The target is an HPt domain-containing protein from Pelotomaculum.

Target sequence: MVEGVNIDFFDVVIEAFLLEMPSRLESLRSALARGDAAAVRAQAQSMKSGGVFIGIGRFAGLCRELEALALTGDTAGAGGLVSEIEAEYARVEQDLWRRLGR

Starting minibinder sequence: SALEDLDEETQADVIEMIWRVIVRRFERLARAGDLSPEDLRRRKELFLKELRDYARRLRESGNFSGADIIMEIIERLEALQ

All structures and binding outcomes here are computed predictions, not experimental measurements.

## Mutant 1: positions 6, 50 and 54

Should the binder adopt L to F at position 6, E to Q at position 50 and Y to F at position 54, the target is predicted to be held far more tightly. Binder E50, in helix 2, sits near the like-charged target D8, whereas neutral Q50 hydrogen-bonds to the backbone of target I7 and F9. Binder loop residue F6 keeps target S49 and adds V52, while binder F54 keeps target F9 and trades F53 for F10.

Replacing repulsion with hydrogen bonds plausibly helps, although no mutation is tested alone. This mutant becomes the template, the design on which further mutations are made.

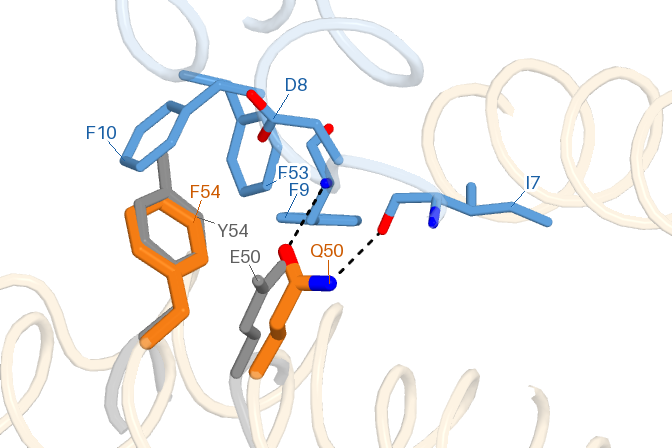
Y to F at position 54 and E to Q at position 50 near target I7, D8, F9, F10 and F53, with old side chains gray, new ones orange and target residues blue. In every panel, a dashed line is a polar contact in that particular model; the text follows the consensus of the predictions, so the two can differ.

## Mutant 2: positions 6, 17 and 54

The mutant with F to N at position 6, M to F at position 17 and F to W at position 54 is a weaker predicted binder than the template. Binder N6 gives up the packing against target S49 and V52. Position 17, in helix 1, moves from target A16 and E20 to V13, S49, G50 and F53, and binder W54 adds target V5 and F53. The binder shifts, perhaps to fit the larger rings, and its R25 loses a salt bridge to target E15.

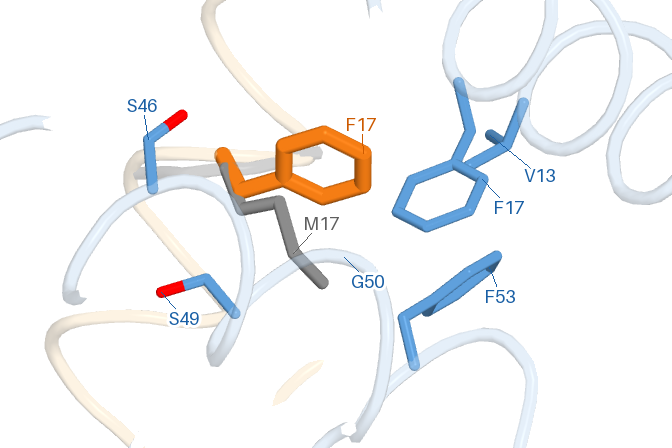
M to F at position 17 near target V13, S49, G50 and F53, with the old binder laid onto the new pose.

## Mutant 3: positions 13, 51 and 57

D to S at position 13, L to Q at position 51 and R to S at position 57 are evaluated together, and the predicted effect on binding is strongly unfavorable. In the template, D13 hydrogen-bonds to target S46, L51 rests against target F9, and R57 grazes target F10. The mutant cannot be placed reliably, so its contacts are unknown. Putting a polar amide against an aromatic ring is one possible cost.

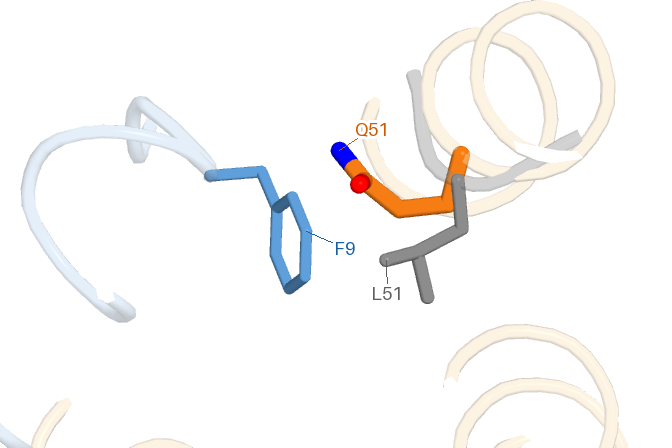
L to Q at position 51 beside target F9, with the mutant laid onto the template's pose.

## Mutant 4: position 14

In the modelled complex, V to I at position 14 reduces affinity. Binder V14 only brushes target S49, while isoleucine packs against both S49 and F53. However, binder D13 loses its hydrogen bond to target S46, and binder R20 comes near the like-charged target R24. These changes may outweigh the added packing.

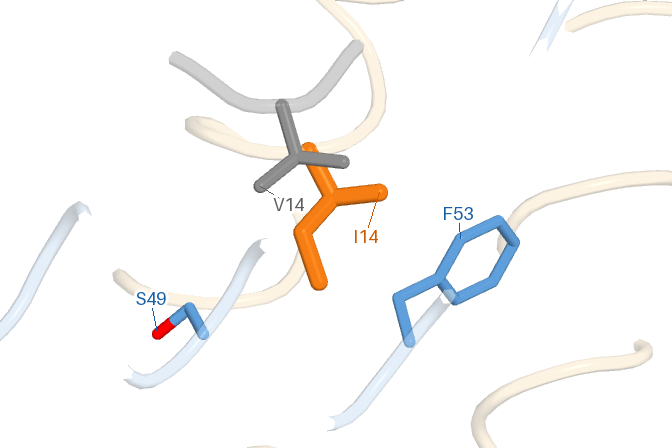
V to I at position 14 beside target S49 and F53.

## Mutant 5: position 29

Should L to F at position 29 be adopted, the target is expected to be held more weakly. Binder L29, in helix 1, lies against target I7, but phenylalanine finds no lasting contact. The rigid ring may not fit where the branched leucine does.

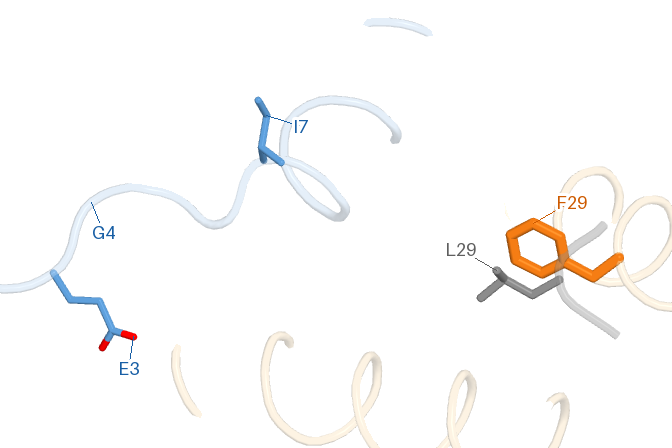
L to F at position 29 near target E3, G4 and I7.

## Mutant 6: positions 17, 25 and 43

The mutant with M to L at position 17, R to Q at position 25 and R to D at position 43 is predicted to bind far more weakly than the template. Beforehand, binder M17 contacts target A16 and E20, and binder R25 lies on target I7 and V12 while pairing with E15. Binder R43 meets target V5 and hydrogen-bonds to the G4 backbone. No reliable arrangement emerges for the mutant, though removing positive charge opposite an acidic surface is a plausible cause.

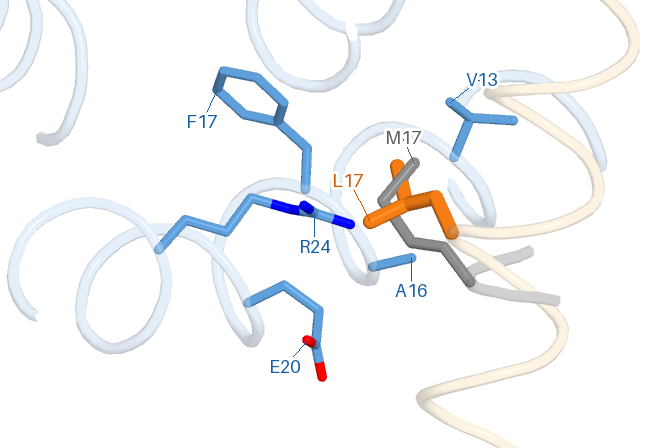
M to L at position 17 near target A16, F17 and E20.

## Mutant 7: position 66

G to S at position 66 is assessed for binding, and the computed call is favorable. Binder G66, in helix 3, hardly reaches target F53, whereas serine sits against the ring, probably filling a small gap. Elsewhere, binder T10 gains packing with target Q45, and binder R25 leaves target V12. This mutant becomes the template.

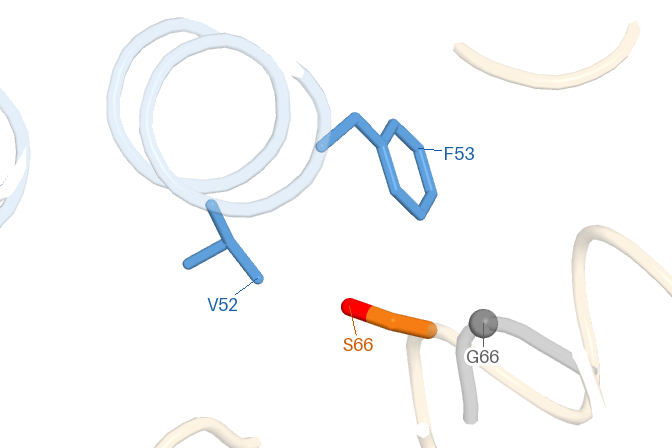
G to S at position 66 beside target V52 and F53.

## Mutant 8: position 24

For the bound minibinder, R to H at position 24 sharply lowers predicted affinity. Binder R24, in helix 1, forms a salt bridge with target E15. Histidine, shorter and mostly uncharged, keeps no stable contact, which suggests that the ion pair matters.

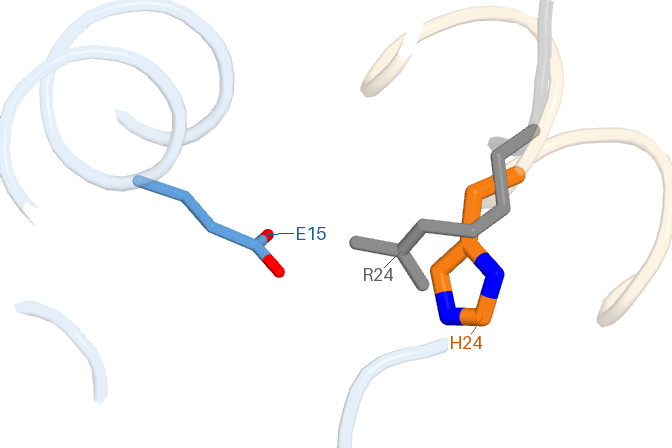
R to H at position 24 near target E15.

## Mutant 9: position 24

Should R to Y at position 24 be adopted, the target is predicted to be held much more weakly. Tyrosine loses the salt bridge to target E15 without finding another partner, and binder Q50 loses its hydrogen bond to target I7. New packing by binder V14 on target F53 and binder R25 on target V12 does not appear to compensate. Both replacements at position 24 point to a need for a long, positive side chain.

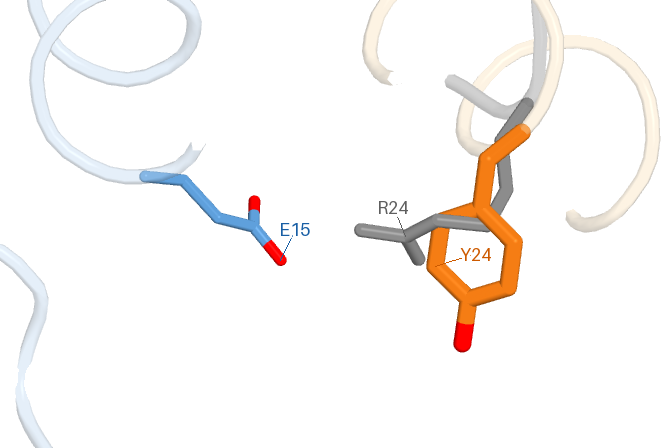
R to Y at position 24 near target E15.

## Mutant 10: position 43

The mutant with R to M at position 43 is a far weaker predicted binder than the template. In the current template, R43 in helix 2 packs against target V5 and hydrogen-bonds to its backbone and to N6. Methionine touches target V2 and V5 but cannot donate those hydrogen bonds, which probably help secure the target's N-terminal loop.

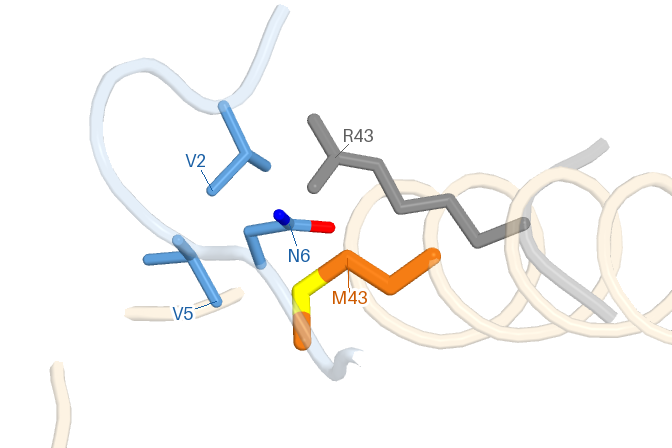
R to M at position 43 near target V2, V5 and N6.

## Mutant 11: position 43

R to V at position 43 is evaluated for binding, and the prediction is unfavorable. Valine exchanges the hydrogen bonds to target V5 and N6 for packing against V2 and I7, while binder L35 picks up target V5. The loss is smaller than with methionine, but nonpolar contact again seems a poor substitute.

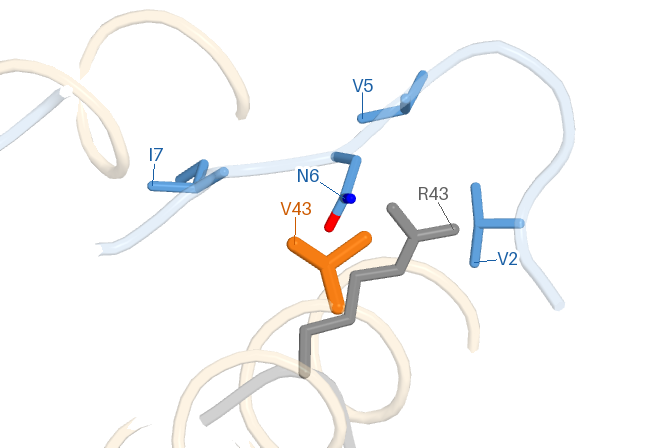
R to V at position 43 near target V2, V5, N6 and I7.

## Mutant 12: position 14

In the complex, V to Y at position 14 greatly reduces computed affinity. Where valine skims target S49, tyrosine presses on target G50 and hydrogen-bonds to its backbone. Binder T10 loses its hold on target Q45, and binder F54 leaves target F53. As with isoleucine, extra bulk here seems to disturb other contacts.

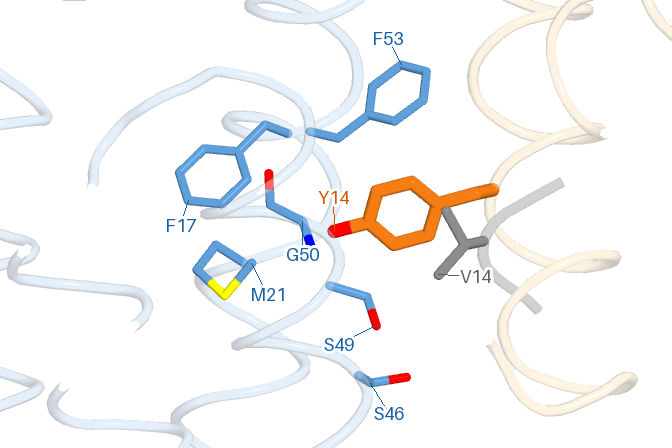
V to Y at position 14 near target S46, S49, G50 and F53.

## Mutant 13: position 10

Should T to E at position 10 be adopted, the target is expected to be held more tightly. Binder T10, in helix 1, hydrogen-bonds to target Q45. Glutamate still packs there, and adds a salt bridge to target K48 and a hydrogen bond to S49, which probably outweigh its proximity to the negative target E67.

Binder F6 and V14 gain packing on target F53 as binder F54 loses it, and binder D13 gives up a salt bridge to target R24. This mutant becomes the template.

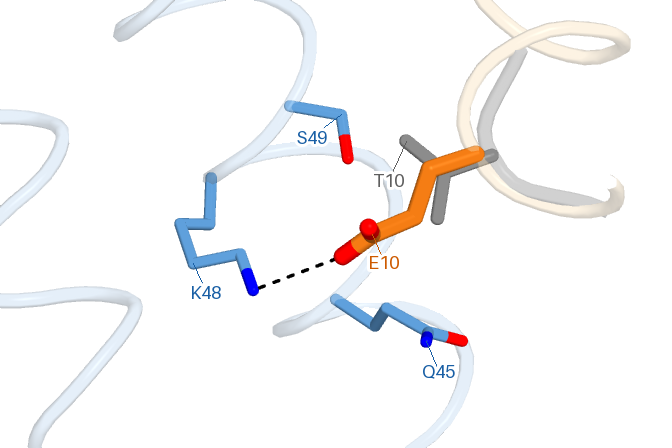
T to E at position 10 near target Q45, K48 and S49, with the old binder laid onto the new pose.

## Mutant 14: position 13

The mutant with D to E at position 13 is about level with the template in predicted binding. Either carboxylate hydrogen-bonds to target S46, so the added length seems unimportant. The template keeps D13.

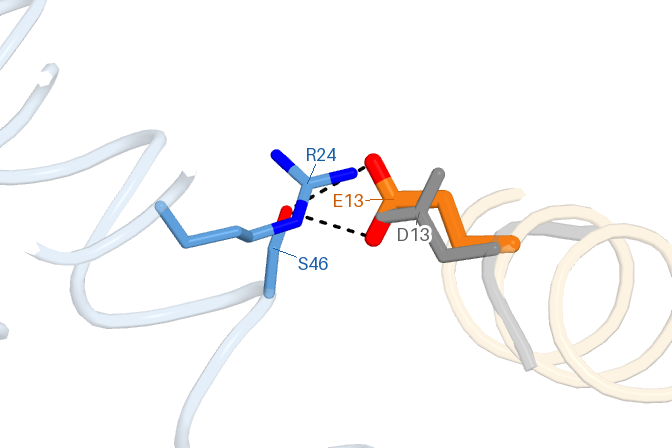
D to E at position 13 near target R24 and S46.

## Mutant 15: position 46

L to D at position 46 is assessed for binding, and the computed call is neutral. Both side chains only graze target N6 from helix 2, which may explain why such different chemistry is tolerated. The template keeps L46.

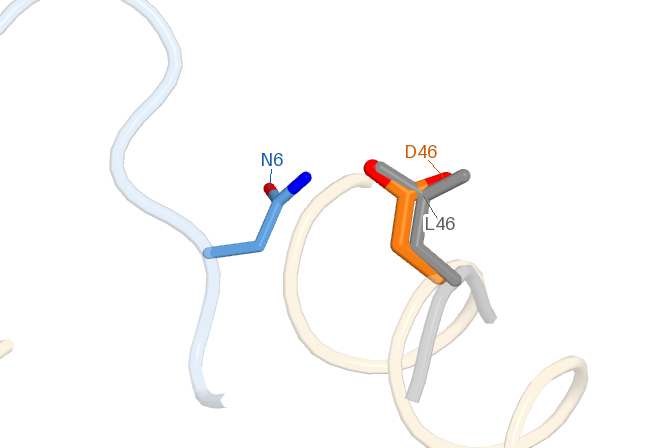
L to D at position 46 near target N6.

## Mutant 16: positions 4, 18 and 46

Together, E to P at position 4, I to V at position 18 and L to D at position 46 lower the modelled affinity. In the binder's loop, P4 stays against target V52 but lacks the glutamate's salt bridge to target R64. Binder I18 packs against target V13 and F53, which V18 touches only lightly, and binder D46 has no persistent contact. Since the position 46 mutation is neutral alone, the lost ion pair or looser packing is the likelier cause.

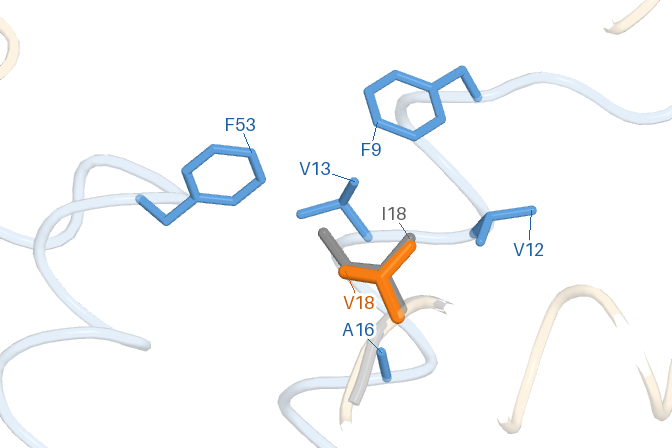
I to V at position 18 among target F9, V12, V13, A16 and F53.

## Mutant 17: positions 17, 18 and 69

Should the binder adopt M to A at position 17, I to V at position 18 and I to V at position 69, the target is predicted to be held far more weakly. Binder A17 keeps target E20 but loses the methionine's reach to target A16 and F17. Binder V18 loosens against target V13 and F53, while binder V69 still meets F53. Trimming these side chains together probably leaves the hydrophobic center underpacked.

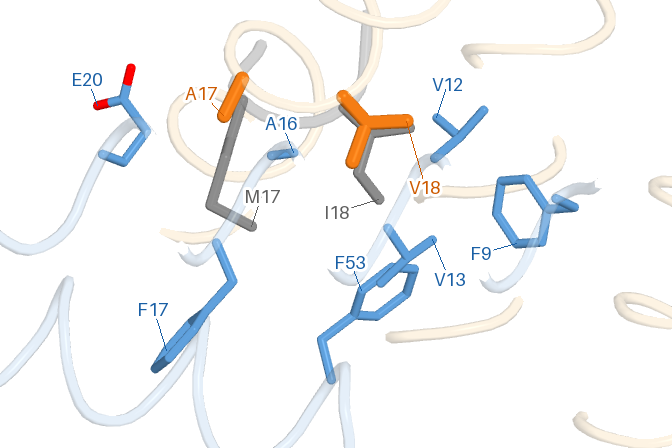
I to V at position 18 and M to A at position 17 near target V13, A16, F17, E20 and F53.

## Mutant 18: position 3

The mutant with L to F at position 3 is essentially no different from the template in predicted binding. Neither side chain at this loop position engages the target consistently, so there is probably little to gain or lose. The template keeps L3.

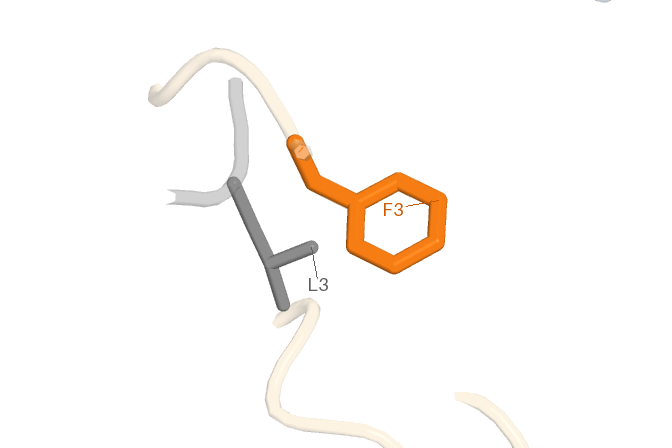
L to F at position 3, with no target residue near enough to draw.

## Mutant 19: position 18

I to V at position 18 is evaluated alone, and the predicted effect on binding is neutral. Packing against target V13 and F53 becomes slight, and binder L29 leaves target I7, without an evident penalty. This suggests that mutant 16 suffers from proline at position 4, and mutant 17 from its mutations at 17 or 69, although combined effects remain possible. The template keeps I18.

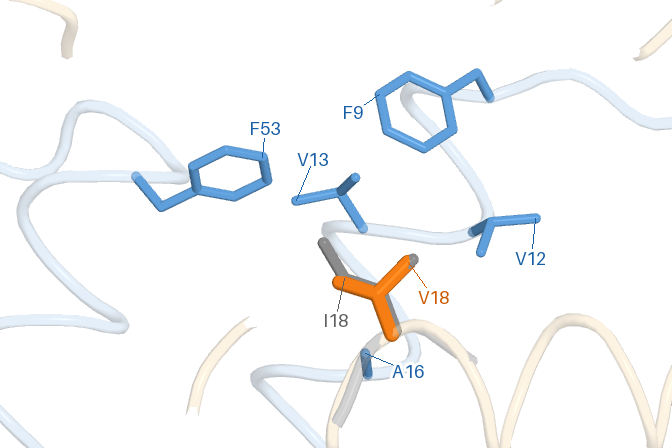
I to V at position 18 near target F9, V12, V13, A16 and F53.

## The final design and what the target favors

Mutant 13 is the best design, with a confidently modelled interface and far stronger predicted binding than the start. It carries L to F at position 6, T to E at position 10, E to Q at position 50, Y to F at position 54 and G to S at position 66.

Final sequence: SALEDFDEEEQADVIEMIWRVIVRRFERLARAGDLSPEDLRRRKELFLKQLRDFARRLRESGNFSSADIIMEIIERLEALQ

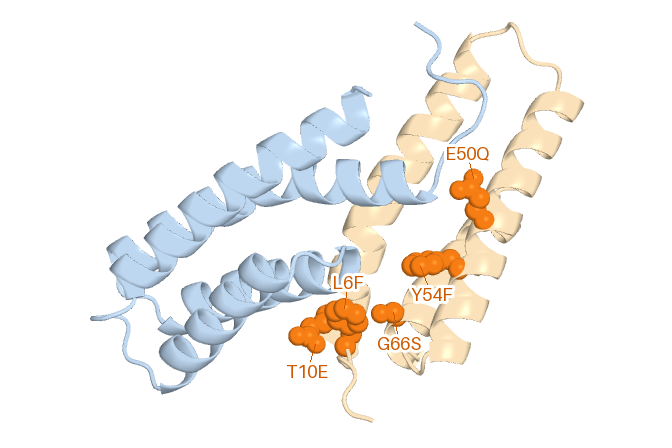
The whole final complex, with the target pale blue, the binder pale orange and side chains that differ from the start as orange spheres.

The predictions favor a binder that covers the target's exposed hydrophobic residues with closely fitting, mostly nonpolar side chains. Binder F47, L51, F54 and I70 surround target F9, binder F26 and L29 cover target I7, and the long binder M17 reaches target A16 and F17. Binder F6, V14, I18 and I69 meet target F53, and serine is preferred to glycine at nearby binder position 66.

Around this center, they favor complementary charges and hydrogen bonds: arginine at binder 24 for target E15, glutamate at binder 10 for target K48 and S49, and arginine at binder 43 for the target's loop backbone. Binder Q50 beside that loop, binder R25 at target E15 and binder E4 at target R64 also appear useful, though the evidence comes only from combined mutations.

Binder positions 3, 13, 18 and 46 tolerate the single mutations tried. The predictions argue against replacing the binder's arginines at 24 or 43, adding bulk at 14 or 29, and shortening several central hydrophobic side chains at once.